# Tuning a minibinder against a Knr4/Smi1-like domain

An arginine on a loop of the target stood at the center of the binding site, with residues from two of the binder's helices gathered around it. The target was a Knr4/Smi1-like domain-containing protein from Pseudomonadota, and the binder was a minibinder of 71 residues.

Target sequence: MTIERVKSILSPPSRPTDVPKNDDWQEIEARMGTLLPSDYKEFVNKYGTGRIANFLWIFNPFSRNENLNLETQLDRQRDVFADLESFGEVLPYKLFPKDGGIFPFAMTDNGDVLFWRTCGNPDQWSLVVNDARSPEWQEFALPFGEFLFELLSGRLVCVVFPRSFPGESLKFDTL

Starting binder sequence: MSREEELIRFLREQFERIKDYFSEELTEKERKKVKLMFKRGLWFFLLDPDLGERMEEVIDELLEEYKEERR

Backbone model:
């Protein structure tokens, strides 16, 4: 149970912000034209909107903060990539909804963006991380929950992130 | 300690990470790209509109400092 391992090292808040009700996921998925990973949806249901380890934010389609909203960020990142291409940067990935395109699901305080690669079954989507300030990308062949656990437990290193991340005291701060 | 001081420190730290990727002349295209790159990571500062205006000023100051250092 991949999200259960995350819960073992990152305590869910007692009063999570912007959590969905039953059936709210069906409306979001219909609007986006895709199912979302089950472990991601479980994370949102348990944690809501907030900041992990003073650095990492998981987007939430139910977030009242548009900067942290999954749908808003999908549109916003399309605009960012259009601008980067206009400045001559070569982007190695297609954007969702193109087949296998990347779909943003998280951002750091520095503006690094974490994307799913939407290849095949949503529960098995892998992910890539883009450095906010260089054309650097790092790929991870892990689903959301497993990646988050390995990252927060220190077993996995994202070279895009500061070496001090995640630090010694893991916490989730609600917005 | 102030929000503005935090902003200035953050912008200088991020600029140090990227400054060697730019040409010595710092073209208008490069200047616009730098501004885009900085705006990607400052959403928590942009929740304060006064800091948004100050951010633009600080970025311009850093770019001018960079240009002067390279002469």
């Amino acid at each position: 149970m991949t999200i259960e391992r995350v819960k073992s090292i990152l305590s869910p808040p007692s009063r999570p912000t912007d959590v969905p009700k039953n059936d709210d996921w069906q409306e979001i998925e219909a609007r986006m034209g895709t199912l979302l990973p089950s472990d991601y949806k479980e994370f949102v249901n348990k944690y809501g909107t907030g900041r992990i380890a003073n650095f990492l934010w998981i987007f939430n389609p139910f977030s009242r903060n548009e900067n942290l909203n999954l749908e808003t960020q999908l549109d916003r990142q399309r605009d960012v990539f259009a601008d980067l291409e206009s400045f001559g940067e070569v982007l190695p990935y297609k954007l969702f909804p193109k087949d296998g395109g990347i779909f943003p699901f998280a951002m750091t305080d520095n503006g690094d963006v974490l994307f799913w690669r939407t290849c095949g079954n949503p529960d098995q989507w892998s992910l890539v991380v883009n450095d906010a300030r260089s054309p650097e990308w790092q790929e991870f062949a892990l689903p959301f929950g497993e990646f988050l656990f390995e990252l927060l437990s220190g077993r996995l290193v994202c070279v895009v992130f500061p070496r001090s991340f995640p630090g010694e005291s893991l916490k989730f701060d609600t917005l | 300690m102030s929000r503005e001081e935090e902003l200035i420190r953050f912008l200088r730290e991020q600029f140090e990470r990227i400054k060697d990727y730019f040409s010595e002349e710092l073209t208008e295209k490069e200047r616009k790209k730098v501004k885009l790159m900085f705006k990607r990571g400052l959403w928590f500062f942009l929740l304060d509109p006064d800091l948004g205006e100050r951010m633009e000023e600080v970025i311009d100051e850093l770019l001018e400092e960079y240009k002067e250092e390279r002469r």

All structures here were computed, so every effect on binding is a prediction and not a measurement.

In the starting model, Gln14 and Ile18 on the binder's first helix and Met37 and Phe38 on its second met that arginine, target Arg133. The second helix also lay against a target helix bearing Asp83, Leu84 and Phe87, then gave way to a loop. Each mutant was made from the best design so far, called the parent, and compared with it.

## The second helix and the edges of the site

Against the target, changing binder lysine 33 to valine made for a worse predicted binder. In the parent, this second-helix lysine rested against target Phe87 and formed a salt bridge with target Glu89. The mutant could not be placed reliably on the target, so its contacts were unknown. Valine is short, uncharged and less suited to a helix, and any of these traits may have mattered. Lys33 stayed.

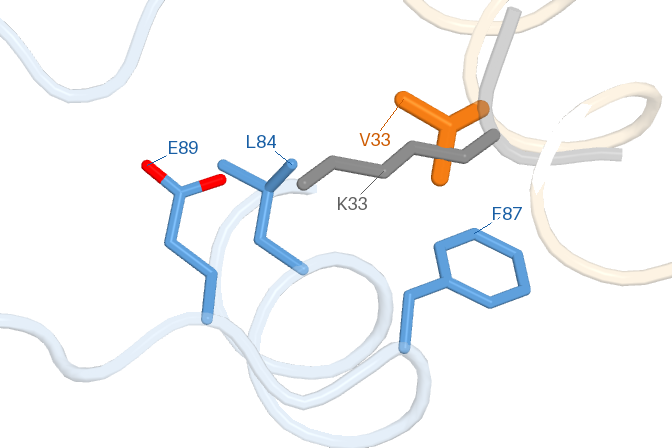
Lysine 33 to valine, with the mutant laid onto the parent's pose, showing the old side chain in gray, the new one in orange and target Leu84, Phe87 and Glu89 in blue. Dashes in these pictures mark polar contacts in a single prediction; only those that persist from model to model count as bonds in the text.

With tryptophan 43 to phenylalanine introduced in the binder's loop, the predicted affinity fell. Trp43 had only grazed target Asp109, yet the smaller ring left the binder without a dependable docked position. So faint a contact did not explain the loss, and the substitution was set aside.

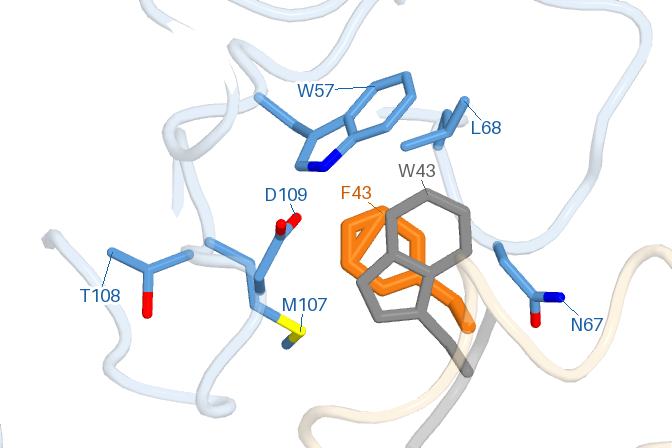
Tryptophan 43 to phenylalanine, shown with target Trp57, Asn67, Leu68, Met107 and Asp109.

Applied to the binder's first helix, phenylalanine 10 to leucine was predicted to be neutral for binding. Phe10 had leaned on target Asn110, whereas leucine found no lasting partner. Elsewhere, binder Trp43 settled against target Asn67 and Met107, and binder Arg40 lost its hydrogen bond to the backbone of target Ala132. The gains and losses may have balanced, and the parent was retained.

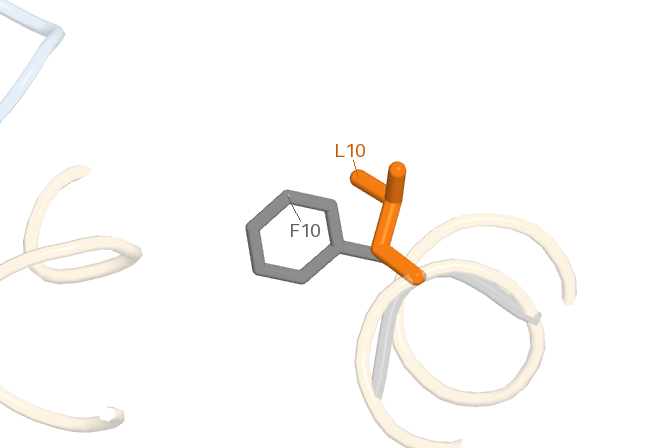
Phenylalanine 10 to leucine, with the parent laid onto the mutant's pose and no target residue near enough to be drawn.

## Where the second helix meets the loop

Changing binder arginine 40 to methionine gave a poorer binder in the prediction. From the loop, Arg40 had lain against target Val80 and Ala132 while hydrogen bonding to target Asn130 and the Ala132 backbone. The mutant yielded no trustworthy complex and was dropped. Methionine offers a long nonpolar chain but cannot donate side-chain hydrogen bonds, which suggested that packing alone was not enough here.

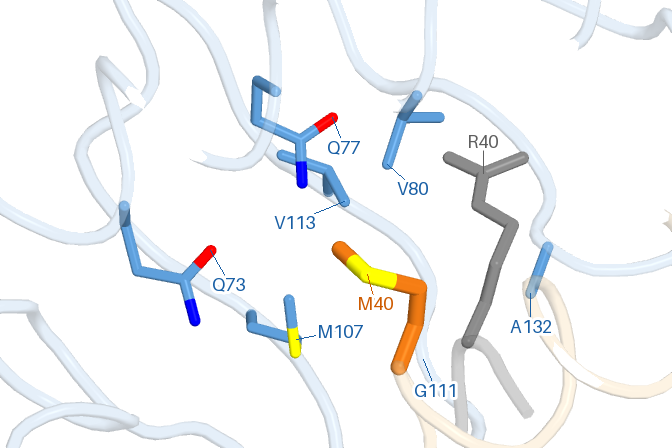
Arginine 40 to methionine, shown with target Gln77, Val80, Met107 and Ala132.

With methionine 37 to glutamine and glycine 41 to arginine introduced together, the binder's computed affinity dropped. Met37, on the second helix, had pressed against target Arg133 and made a backbone hydrogen bond to it. Gly41, in the loop, had skimmed target Asp109, Asn110 and Gly111. The mutant's placement was uncertain. An arginine may have been too bulky for the space that glycine occupied, but the effects of the two substitutions could not be separated, and neither was kept.

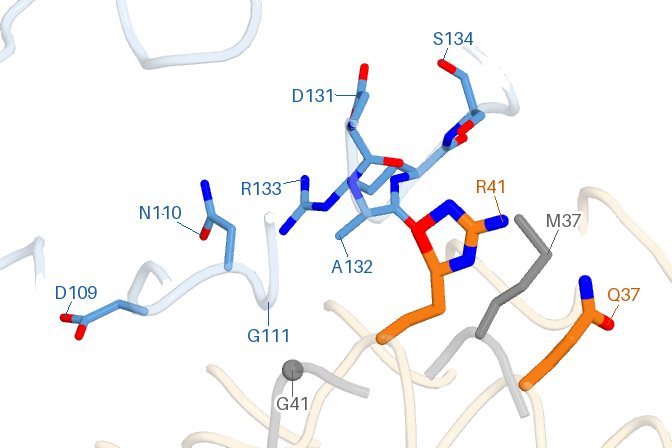
Methionine 37 to glutamine and glycine 41 to arginine, shown with target Asp109, Asn110, Gly111 and Arg133.

Arginine 40 to glutamine was predicted to leave binding about where it was. The binder's glutamine still touched target Val80 and hydrogen bonded to target Gln77 instead of Asn130 and Ala132. Binder Arg17 gained contact with target Arg133, as did binder Trp43 with target Asn67 and Met107, while binder Phe10 and Leu36 let go of target Asn110 and Phe87, respectively. Set beside the methionine result, this suggested that position 40 needed a hydrogen-bonding tip more than a positive charge. With no clear gain, Arg40 remained.

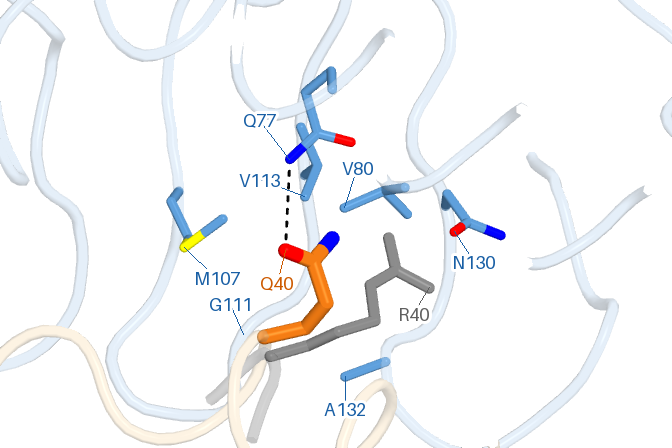
Arginine 40 to glutamine, shown with target Gln77, Val80, Asn130 and Ala132.

Against the target, leucine 36 to alanine combined with phenylalanine 38 to aspartate made for a far worse predicted binder. On the binder's second helix, Leu36 had covered target Asp83, Leu84 and Phe87, and the backbone of Phe38 had hydrogen bonded to target Arg133. No convincing arrangement emerged for the mutant, which was discarded. Alanine removes much of the nonpolar surface, and aspartate puts a charge where a ring may have supported the fold, so either or both could have been responsible.

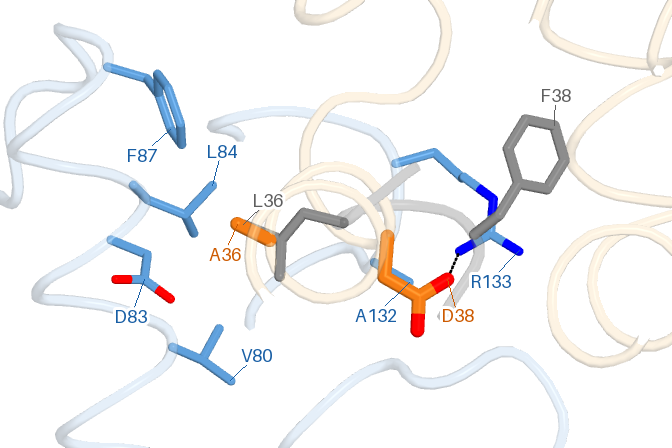
Leucine 36 to alanine and phenylalanine 38 to aspartate, shown with target Asp83, Leu84, Phe87 and Arg133.

## Target Arg133 and the surfaces flanking it

With glutamine 14 to glutamate introduced in the binder's first helix, the predicted affinity rose sharply. Gln14 had touched target Arg133 and hydrogen bonded to it. Glutamate, almost identical in shape, kept the packing and turned the hydrogen bond into a salt bridge. Binder Tyr21 also gained contact with target Pro135, and binder Phe38 with Arg133. The new charge pairing probably drove the gain, even though the positive charge of binder Arg17 now sat close to Arg133. This mutant became the parent.

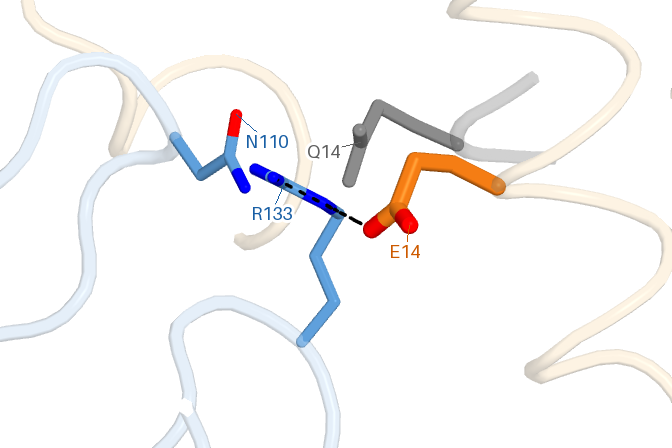
Glutamine 14 to glutamate, shown with target Asn110 and Arg133.

Applied to this new parent, phenylalanine 38 to tyrosine together with leucine 42 to phenylalanine was predicted to be strongly detrimental to binding. Binder Tyr38 lay against target Arg133 much as Phe38 had. In the binder's loop, Leu42 had nestled among target Trp57, Leu68 and Met107, but Phe42 left that hydrophobic patch and made only a backbone-to-backbone hydrogen bond with target Asp109. The lost packing was a plausible cause, although the tyrosine could not be ruled out. Neither substitution was carried forward.

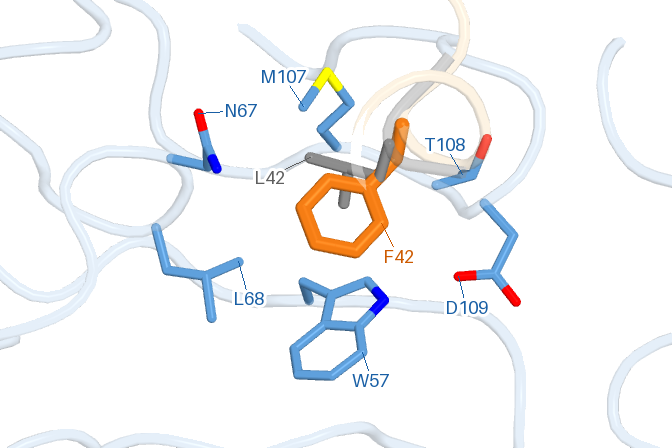
Leucine 42 to phenylalanine, shown with target Trp57, Leu68, Met107 and Asp109.

Changing binder lysine 33 to tryptophan produced a much weaker binder in the model. The contact with target Phe87 and the salt bridge with target Glu89 both disappeared, and the large ring merely brushed target Leu84 and Glu89. Since both a small and a large hydrophobic residue had fared poorly, the position appeared to suit a flexible chain with a charged end. Lys33 was again retained.

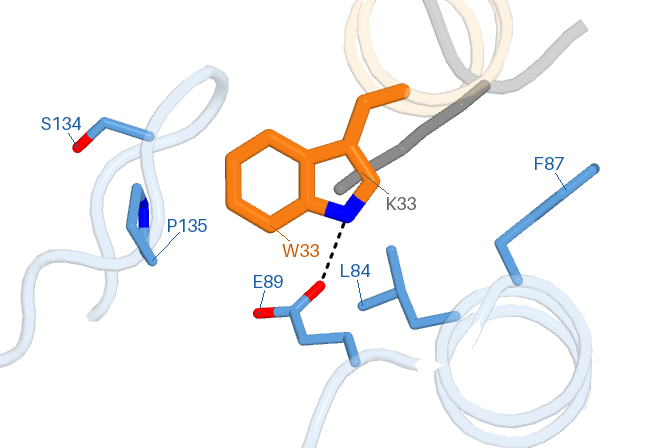
Lysine 33 to tryptophan, shown with target Leu84, Phe87 and Glu89.

With tryptophan 43 to phenylalanine introduced into the Glu14 parent, the predicted affinity held steady. Where binder Trp43 had scarcely reached target Asp109, Phe43 lay against target Asn67, Leu68 and Met107. The added contacts brought no clear advantage, so the parent was unchanged.

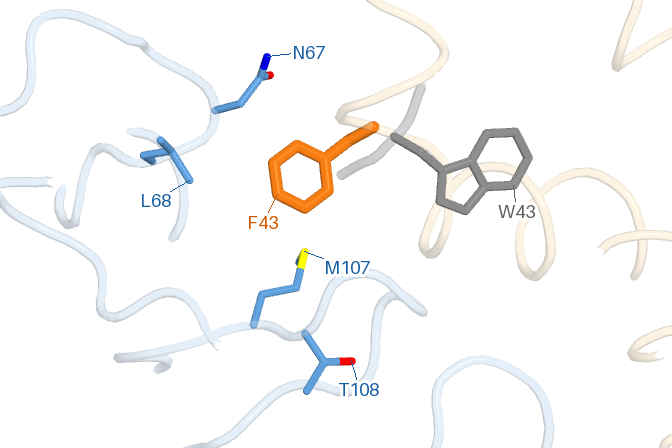
Tryptophan 43 to phenylalanine, with the parent laid onto the mutant's pose, beside target Asn67, Leu68, Met107 and Thr108.

On the binder's second helix, leucine 36 to isoleucine was predicted to be detrimental to binding. Isoleucine kept the contacts with target Leu84 and Phe87 and added Asp83, while binder Phe10 reached target Arg133 and binder Trp43 reached target Met107. These contacts did not account for the decline. Isoleucine branches next to the backbone and may have sat less comfortably in the helix. Leu36 stayed.

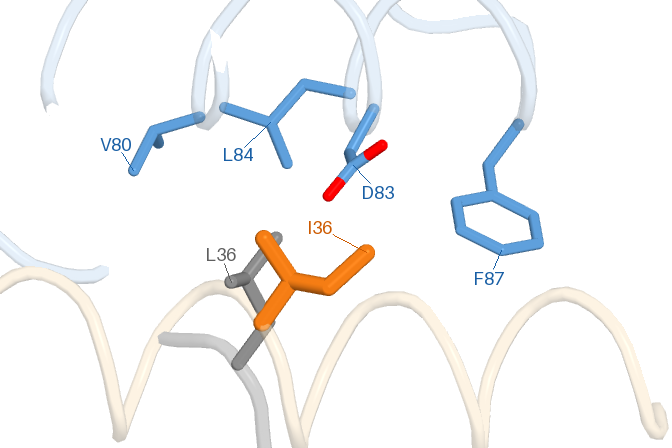
Leucine 36 to isoleucine, shown with target Val80, Asp83, Leu84 and Phe87.

Against the target, changing binder arginine 17 to tyrosine made for a far worse predicted binder. This first-helix arginine had been close to the like charge of target Arg133, but it had also formed a salt bridge with target Asp131. The mutant had no well-defined binding position and was rejected. The salt bridge was probably worth more than any relief from repulsion, which is a reason to check all of a residue's partners before replacing it.

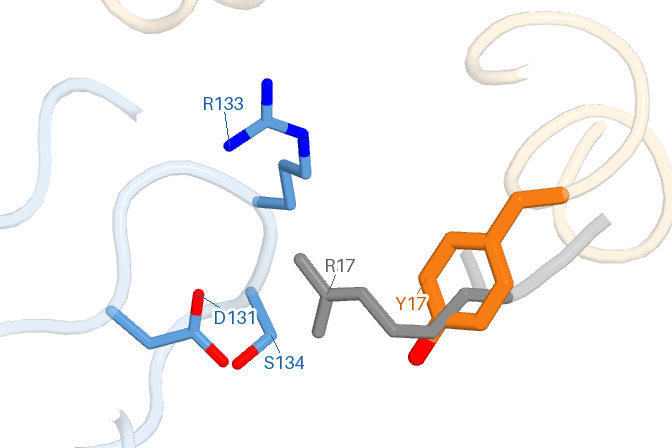
Arginine 17 to tyrosine, shown with target Asp131, Arg133 and Ser134.

## The target loops bearing Glu89 and Asp109

With methionine 37 to arginine and phenylalanine 44 to glutamate introduced together, the binder's predicted affinity rose. Binder Met37 had engaged only target Arg133. Arg37 lay along target Leu84, Arg133 and Ser134, formed a salt bridge with Glu89, and hydrogen bonded to the backbone of Asp131, Ala132 and Ser134, a role that suits arginine's reach and donor-rich tip. In the binder's loop, Phe44 had lacked a stable partner, whereas Glu44 paired with target Arg51 but also approached the like charge of target Asp109.

Elsewhere, binder Tyr21 gained packing and a hydrogen bond with target Glu136, binder Phe10 reached target Arg133, and binder Arg17 was no longer close to that arginine. Binder Lys33 gave up its salt bridge to target Glu89, and binder Arg40 lost touch with target Val80. Although Arg37 had the richer contacts, neither substitution was tested alone, so the credit belonged to the pair. Both passed into the new parent.

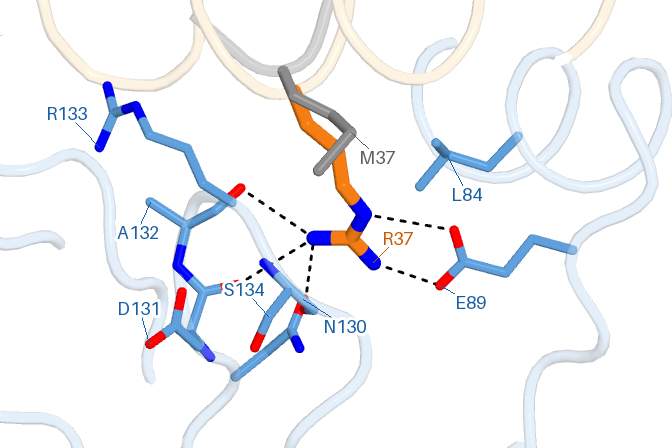
Methionine 37 to arginine, shown with target Leu84, Glu89 and the stretch from Asn130 to Ser134.

Applied to this parent, tryptophan 43 to phenylalanine was predicted to be beneficial for binding. Binder Trp43 had by now come to rest on target Trp57, Asn67 and Leu68. Phe43 instead lay against target Asp109 and Asn110, and its backbone hydrogen bonded to that of Asp109. Binder Leu42 regained contact with target Trp57 and Met107 and also bonded to the Asp109 backbone. The smaller ring may have let the loop seat more closely in its altered surroundings, and it was kept. The same substitution had thus been predicted to hurt, do nothing or help, depending on the parent.

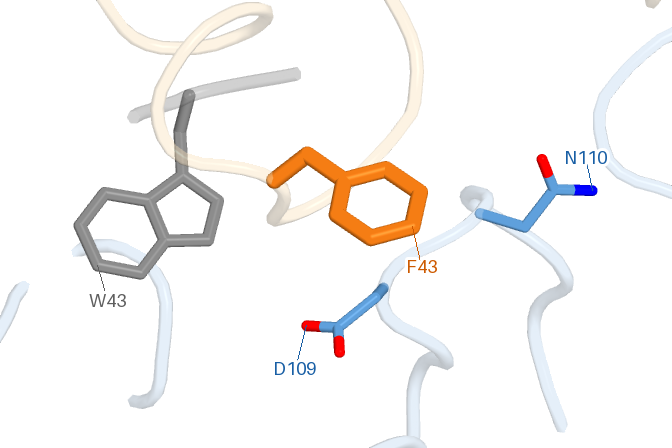
Tryptophan 43 to phenylalanine, with the parent laid onto the mutant's pose, beside target Asp109 and Asn110.

## The interface as a whole

The best design carried glutamine 14 to glutamate, methionine 37 to arginine, tryptophan 43 to phenylalanine and phenylalanine 44 to glutamate. It was predicted to bind far better than the starting design, and its interface was modeled with confidence.

Final binder sequence: MSREEELIRFLREEFERIKDYFSEELTEKERKKVKLRFKRGLFEFLLDPDLGERMEEVIDELLEEYKEERR

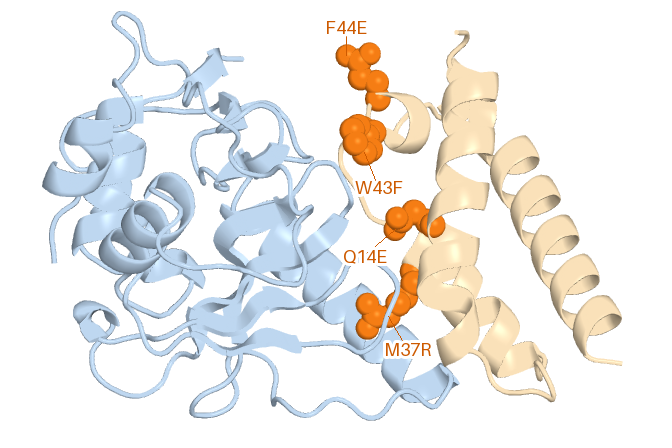
The whole final complex, with the target in pale blue, the binder in pale orange and the side chains that differ from the start as orange spheres.

The predictions favored a binder that matched the charges around target Arg133, with glutamate at position 14 to pair with it and arginine at 17 to pair with target Asp131. They also favored arginine at 37, reaching target Glu89 and the backbone around Arg133, in company with glutamate at 44. Along the target's helix, the preferred binder residues were leucine at 36 and a flexible lysine at 33. In the binder's loop, they were a hydrogen-bonding arginine or glutamine at 40, leucine at 42 for the target's hydrophobic patch, and phenylalanine at 43 once Arg37 and Glu44 were present. Position 10 tolerated either phenylalanine or leucine.

The predictions disfavored trading the charged side chains at binder positions 17, 33 and 40 for nonpolar or aromatic ones, and placing isoleucine at 36. They also disfavored, as pairs, Gln37 with Arg41, Ala36 with Asp38, and Tyr38 with Phe42. On the whole, they rewarded well-placed charges and hydrogen bonds over larger aromatic side chains.